Scientist: The target is a WbuC family cupin fold metalloprotein from Pseudoalteromonas, possibly just one domain of it. Its site combines a helical region with neighbouring loops and strands, and the binder is a 68-residue miniprotein.

Target: MSAAEFNQHPISKICQTDIETLIAKAKKSEHGHYRLCLHQDNAAHIQEMIIVVLAEARFPPHKHPVGKSESIHLINGSLATFIFDDNGAVQQVIKLGKGQDLMQRIEGGIWHLPICMSDYVVYHETLVGPYNKEADVILPKWSSANTDLTALEHLYSKLKKSLEKNNEYE

Starting binder: MSREEELKIKAAELVEELAGSGLSDDEIEERIVAALSDFPEAEVRKVARVQIRNYAALKRNGGGFDYR

The predicted pose of the binder on its target:
């Protein structure tokens, strides 16, 4: 089953009950996440979504093409977004929620990996459209975690441990 | 490495090993439960289901990003 639905209304609002519904759908999803696209289709010049990501969900590091920036505004939970250089070294971590930052923006062409740090995280994401799924998510040559779940679990473990060390020295 | 992280990694290894064998998801889950008997069964079953799901998502679209 798809982990997404599209809103067909030209004007919409999101209430707490909508968020609770999306959380329930994410928990039933085969992907460990679920999104409500507030835009009508992939041709929209602004892709804008309410996304729920469960702690168990796994994404590889990725980037969007130059010119296709993204922003994330936190609604619930906590998120740590790791920023990598072209060799795969972590350059920066952005922490949202729990009295930390509220939103982030990442320009196209920058390697990143958002990791859910609570039981689930809910956020609003915008991305420059139109969306082309074959072109708009680019996977790094420097990561074996793109197709290897064991490698991806090791990466998540390593990155989460780095936050324990950073918290100690920040 | 925590006990919880160890379980997740071991389950991921087993899913990768078993996924090409023609077994159903239920059969893979039962194999993982049997193999990881030094962890509480309920915990193993929960993690196995998660890793089976994660594996399928990762393989379906070459990176887990096909949402639509």
């Amino acid at each position: 089953m798809s982990a997404a639905e599209f809103n067909q209304h030209p004007i919409s609002k999101i209430c707490q009950t909508d968020i609770e519904t999306l959380i329930a759908k994410a928990k039933k999803s085969e992907h460990g996440h679920y999104r409500l696209c507030l835009h009508q289709d992939n041709a929209a010049h602004i892709q804008e979504m309410i996304i729920v990501v469960l702690a168990e969900a796994r994404f590889p590091p990725h980037k969007h093409p130059v010119g296709k920036s993204e922003s994330i505004h936190l609604i619930n939970g906590s998120l740590a977004t790791f920023i990598f250089d072209d060799n795969g070294a972590v350059q920066q971590v952005i922490k949202l929620g729990k009295g930390q930052d509220l939103m982030q923006r990442i320009e196209g062409g920058i390697w990143h990996l958002p990791i859910c740090m609570s039981d689930y995280v809910v956020y609003h994401e915008t991305l420059v459209g139109p969306y082309n799924k074959e072109a708009d998510v680019i996977l790094p040559k420097w990561s074996s975690a793109n197709t290897d779940l064991t490698a991806l679990e090791h990466l998540y473990s390593k990155l989460k441990k780095s936050l324990e060390k950073n918290n100690e020295y920040e | 490495m925590s006990r919880e992280e160890e379980l997740k990694i071991k389950a991921a290894e087993l899913v990768e090993e078993l996924a090409g064998s023609g077994l159903s998801d239920d059969e893979i889950e039962e194999r993982i439960v049997a193999a990881l008997s030094d962890f509480p069964e309920a915990e193993v079953r929960k993690v196995a289901r998660v890793q089976i799901r994660n594996y399928a998502a990762l393989k379906r679209n070459g990176g887990g990003f096909d949402y639509r």

Colleague: All the structures and binding effects we discuss are computed, and none is measured.

Scientist: The first candidate makes two binder swaps, L58A and G63R. L58, in helix 3, rests against target residues N146 through L149, while loop residue G63 grazes target P60, L139 and N146. Would the binder hold on more firmly?

Colleague: No, it is predicted to hold far less firmly. No reliable bound arrangement emerges. Alanine may leave a gap and arginine may crowd the loop, but the two effects can't be separated.

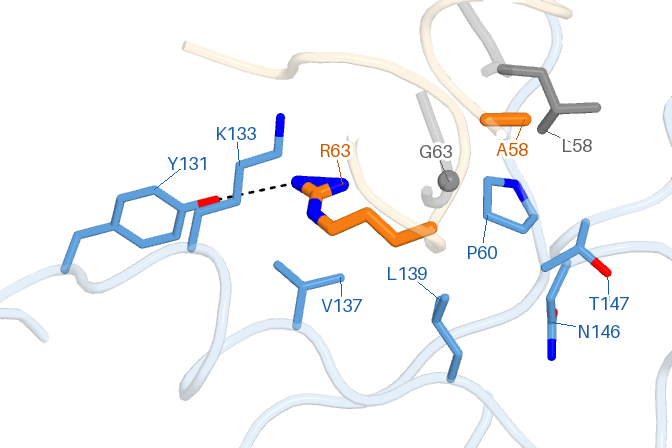
L58A and G63R near target P60, L139, N146 and T147, with old side chains gray, new ones orange and target residues blue. Dashes in these pictures mark polar contacts in a single prediction; the text follows the consensus of the predictions, so the two can differ.

Scientist: Take N54S with L58I. N54, also in helix 3, hydrogen-bonds to the backbone of target E56 and touches target R58 and L149. Help or hurt?

Colleague: Hurt, badly, in the prediction. Serine loses the hydrogen bond, and isoleucine keeps leucine's neighbours except target D148. Shorter reach or different branching could each spoil the fit.

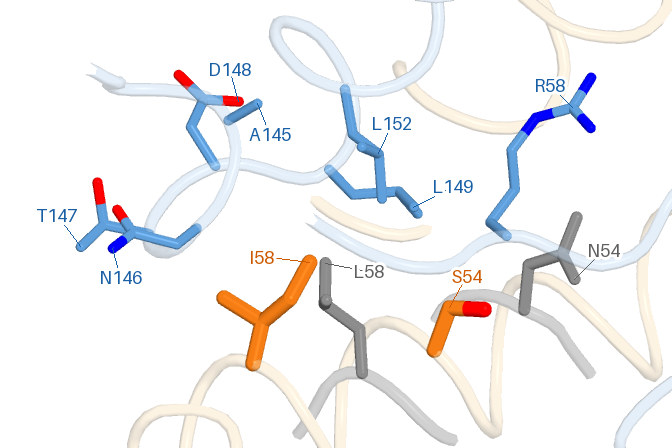
N54S and L58I beside target R58, N146, T147 and L149.

Scientist: Would R60E raise or lower binding? This helix 3 arginine hydrogen-bonds to target H31.

Colleague: Neither; predicted binding is about unchanged, so the starting binder remains the working design. Glutamate only brushes H31, while binder D66 trades its salt bridge with target K133 for one with target R35. The lost hydrogen bond seems dispensable.

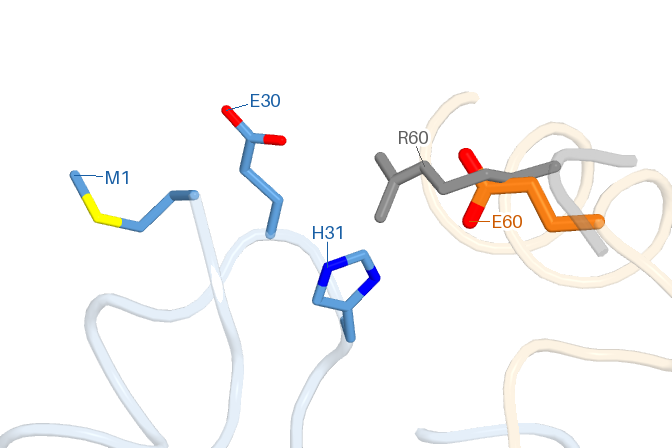
R60E near target E30 and H31.

Scientist: In the binder's tail, D66 forms that K133 bridge and Y67 lies against target H33 and R35. Would D66G with Y67R tighten the hold?

Colleague: No, the modelled hold is about as firm as before, and neither swap is kept. Both new residues make only glancing contact, so the old interactions probably contribute little.

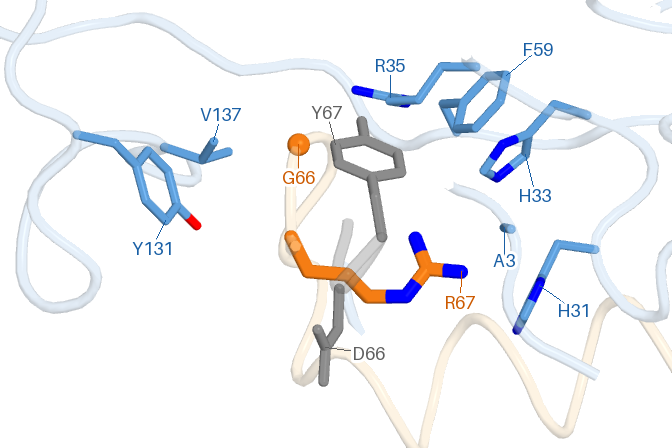
D66G and Y67R near target H33, R35, Y131 and V137.

Scientist: E16, in helix 1, nestles against target D148, L149 and T150, despite sharing D148's charge. It hydrogen-bonds to the backbone of the latter two and to T150's side chain. Does E16P help or hurt?

Colleague: It is predicted to hurt. Proline makes no lasting contact, and binder K59 loses its hydrogen bond to the backbone of target T147. Glutamate probably caps exposed amides at the start of the target helix. Proline can't do that, and may also distort its own helix.

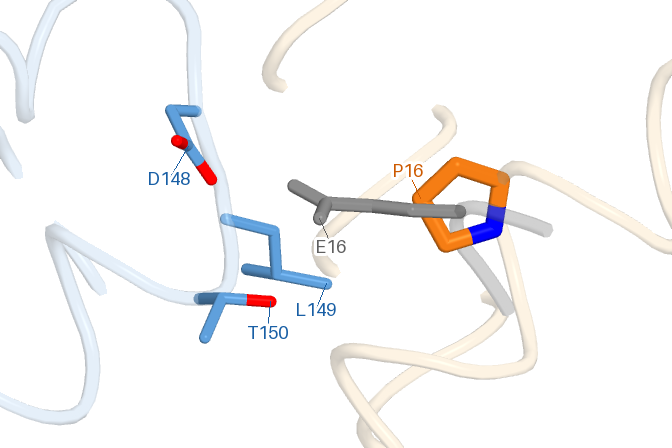
E16P opposite target D148, L149 and T150.

Scientist: E5, earlier in helix 1, forms a salt bridge with target K161. Would E5D raise or lower binding?

Colleague: Raise it, according to the prediction, and this becomes the working design. Aspartate gives up the bridge to touch and hydrogen-bond with target S157. The shorter side chain may be easier to hold in place, and exposed salt bridges are often worth little.

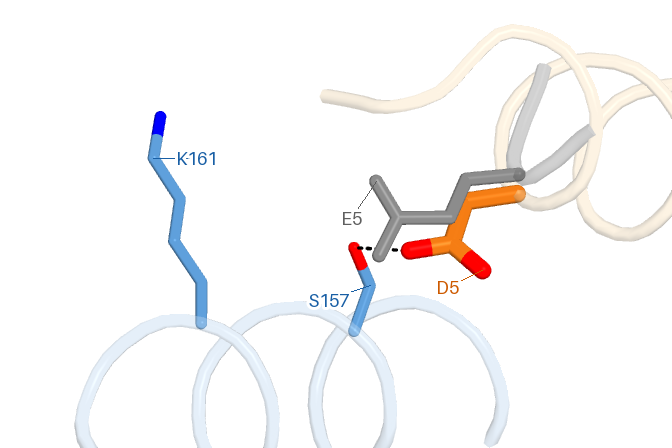
E5D beside target S157 and K161.

Scientist: Now K8E with E13M, both in helix 1. K8 sits near the like charges of target R58 and K160. E13 touches target T150 and makes a backbone hydrogen bond with it. A firmer hold?

Colleague: No, a much weaker one is predicted. E8 gains a salt bridge with R58 but approaches the negative target E153. Methionine still touches T150, without the hydrogen bond. Either swap could be responsible, and the new bridge doesn't rescue the pair.

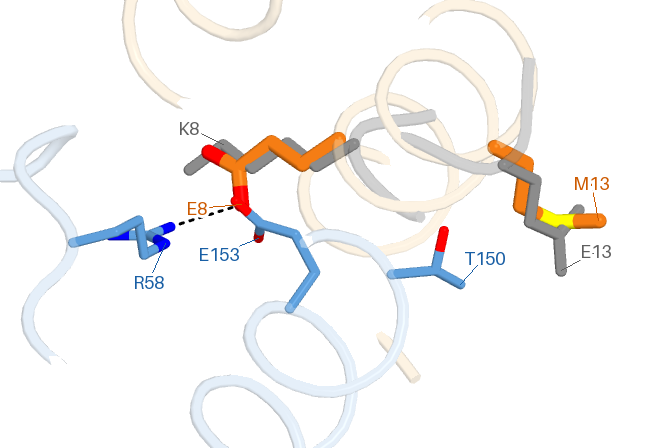
K8E and E13M facing target R58, T150 and E153.

Scientist: A12, in the same helix, sits against target L149. Would A12V help or hurt?

Colleague: Hurt, by the computation. Valine also reaches target T150 and E153, but binder E13 loses its backbone hydrogen bond and binder E16 its contact with target D148. The branched side chain probably wedges the helices apart.

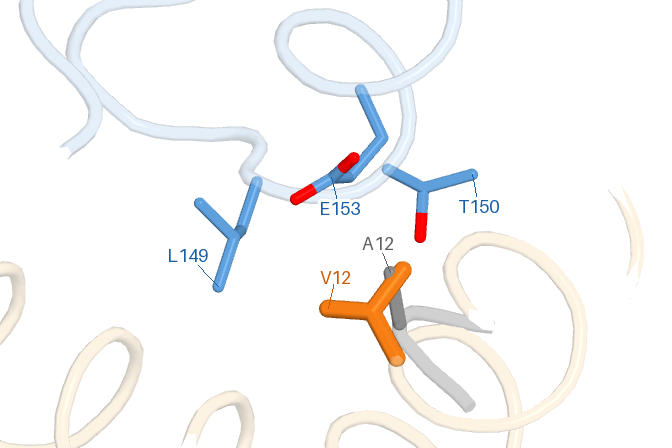
A12V against target L149, T150 and E153.

Scientist: N61, in helix 3, only skims target K133. Does N61D raise or lower binding?

Colleague: Neither, as modelled, so it isn't kept. A backbone hydrogen bond with K133 appears, but no salt bridge, so the added charge seems to buy little.

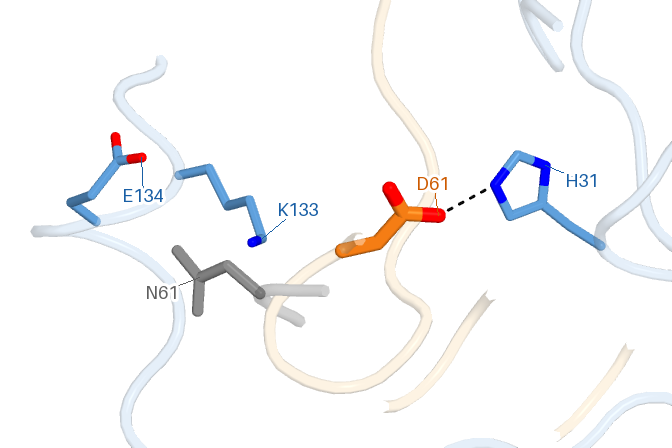
N61D near target H31, K133 and E134.

Scientist: Consider A57S with R68F. A57, in helix 3, has no consistent partner. R68, at the tail's tip, touches target F6, M49 and Y131, hydrogen-bonds to target Q47 and lies near the positive target R35. Would the binder hold more firmly?

Colleague: Yes, more firmly in the prediction, and both swaps enter the working design. Serine touches and hydrogen-bonds to target H31, while phenylalanine settles against target M49 and L127. An aromatic ring suits that greasy patch and removes a likely repulsion, though neither swap can claim the gain alone.

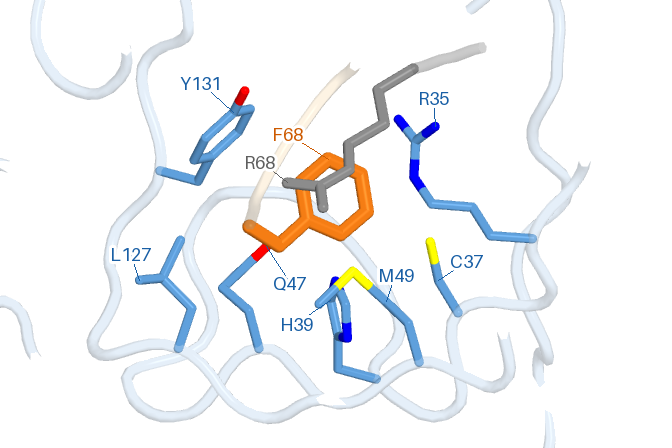
R68F near target R35, Q47, M49 and L127, with the old binder laid onto the new pose.

Scientist: What about K8H with S57Y? K8 is still near target R58, and S57 has its bond to target H31. Help or hurt?

Colleague: The pair is predicted to hurt a great deal. Histidine just grazes target R58 and E153. Tyrosine lies against target H31 and H33 without serine's hydrogen bond, and binder G64 loses its backbone bond to H33. The ring may be too bulky, but either swap could contribute.

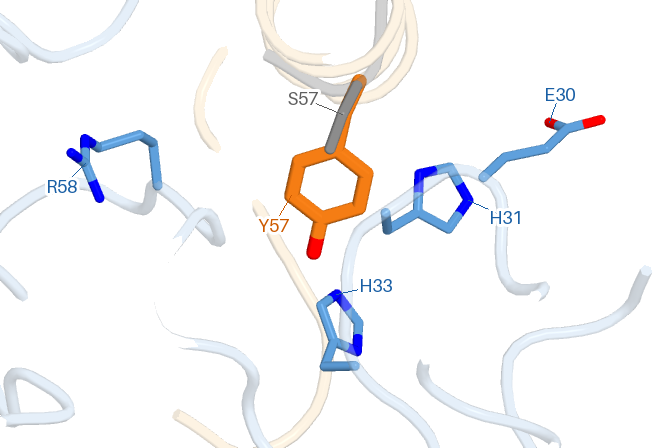
S57Y beside target H31 and H33.

Scientist: R53, in helix 3, touches target E30 and forms a salt bridge with target E56. F65, in the tail, nests among target F59, P60, H62, V137 and L139. Would R53Y with F65Y raise or lower binding?

Colleague: Lower it sharply, the prediction says. Y53 moves against target H31, and binder S57 loses its hold there. Y65 hydrogen-bonds to the backbone of target R58 but leaves H62, V137 and L139. Both the missing charge and a hydroxyl in a largely nonpolar pocket are plausible causes.

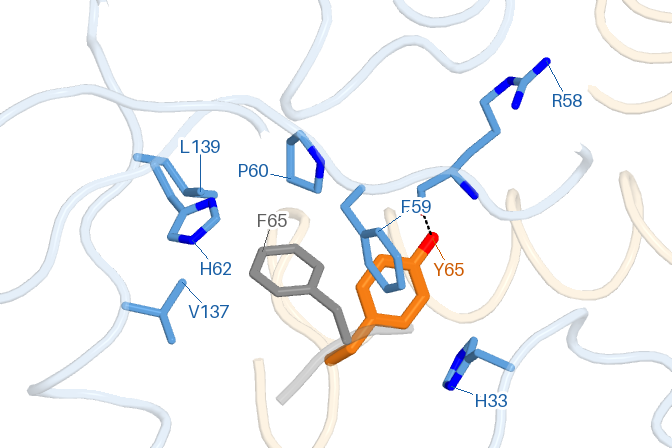
F65Y among target R58, F59, P60, H62, V137 and L139.

Scientist: Would R53G alone, replacing that same bridging arginine, give a firmer hold?

Colleague: No, the predicted hold is weaker. Glycine scarcely reaches target E30 and H31, the bridge is gone, and binder S57 again lets go of H31. Arginine's charge probably suits the two target glutamates, and glycine may also loosen the helix.

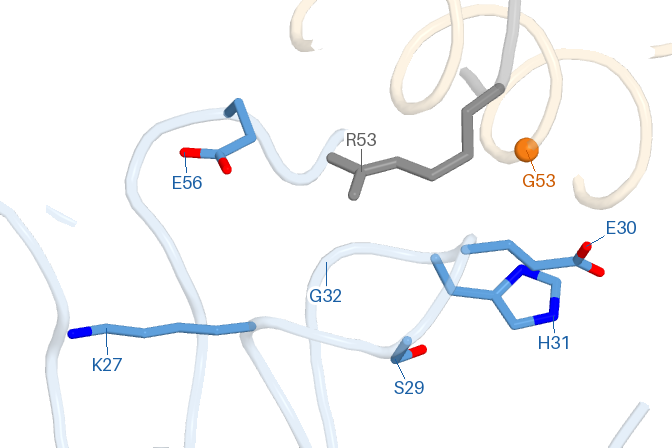
R53G near target E30, H31 and E56.

Scientist: Then E13R with L58F. E13 has its contact with target T150, and L58 now lies against target T147, D148, L149 and L152. Help or hurt?

Colleague: Hurt, as computed. Arginine keeps only the backbone hydrogen bond. Phenylalanine gains target N146 but loses L149, as does binder Q51. Leucine's shape may fit best, although it has only been replaced alongside other swaps.

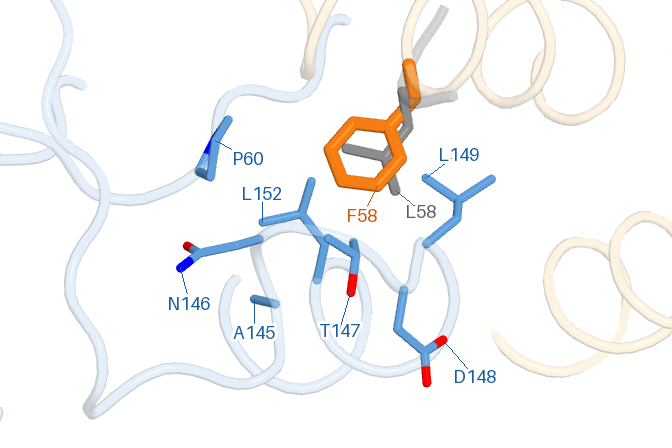
L58F among target N146, T147, D148, L149 and L152.

Scientist: Would E13T, at the same spot beside target T150, raise or lower binding?

Colleague: Neither; it is expected to leave binding about level, and E13 stays. Threonine keeps the backbone hydrogen bond and adds another to T150, while binder R60 loses a salt bridge with target E30. Glutamate's charge seems unnecessary here.

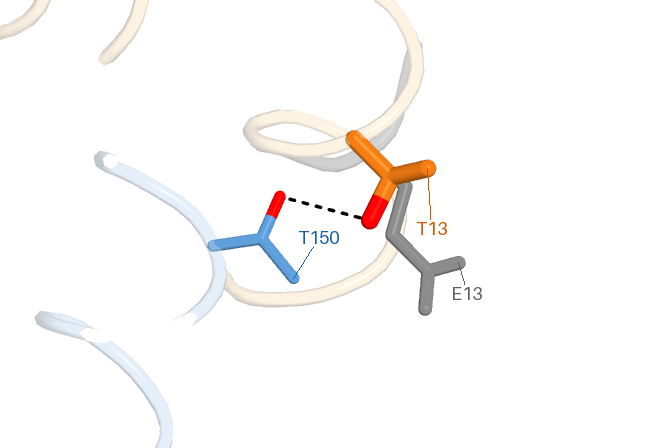
E13T beside target T150.

Scientist: And K8H by itself, removing the lysine near target R58? Would the binder hold more firmly?

Colleague: No, less firmly in the prediction. Histidine hardly meets target R58 and E153, and binder G64 again loses its bond to target H33. The local contacts don't explain this well, though lysine's greater tendency to form helices may matter. The loss was larger with S57Y, suggesting that tyrosine adds its own cost.

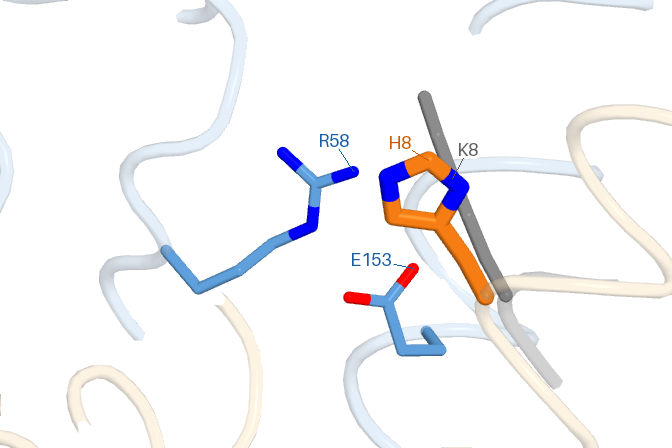
K8H near target R58 and E153.

Scientist: Which design comes out best overall?

Colleague: The one carrying E5D, A57S and R68F. It is predicted to bind far better than the start, with a confidently modelled interface.

Final binder: MSREDELKIKAAELVEELAGSGLSDDEIEERIVAALSDFPEAEVRKVARVQIRNYASLKRNGGGFDYF

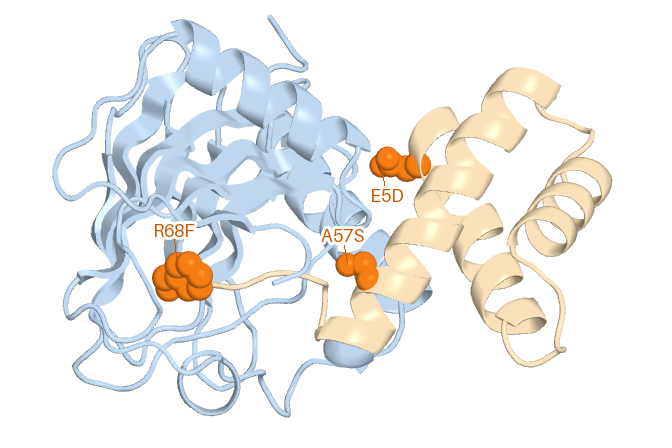
The final complex, with the target pale blue, the binder pale orange and side chains that differ from the start as orange spheres.

Scientist: So what does this target want from a binder?

Colleague: Along the target's helical region, the predictions favor aspartate at binder position 5 to meet S157, a small alanine at 12 against L149, and glutamate at 16 to bond with the backbone of L149 and T150. Binder position 8 does best as lysine, despite the nearby positive charge.

At the target's loops, they favor arginine at binder position 53, between E30 and E56. With less certainty, because the swaps came in pairs, they favor binder N54 bonding to the target backbone, a small polar S57 at target H31, and L58 against target L149 and L152. The same caution applies to binder F65 and F68 in their nonpolar patches. Binder positions 13, 60, 61, 66 and 67 tolerate at least some change.

The predictions argue against extra bulk at binder position 12 and probably 57, proline at 16, histidine at 8, and stripping the side chain from 53. They also warn against judging a swap by its added contacts, since those can come at the expense of the neighbours' fit.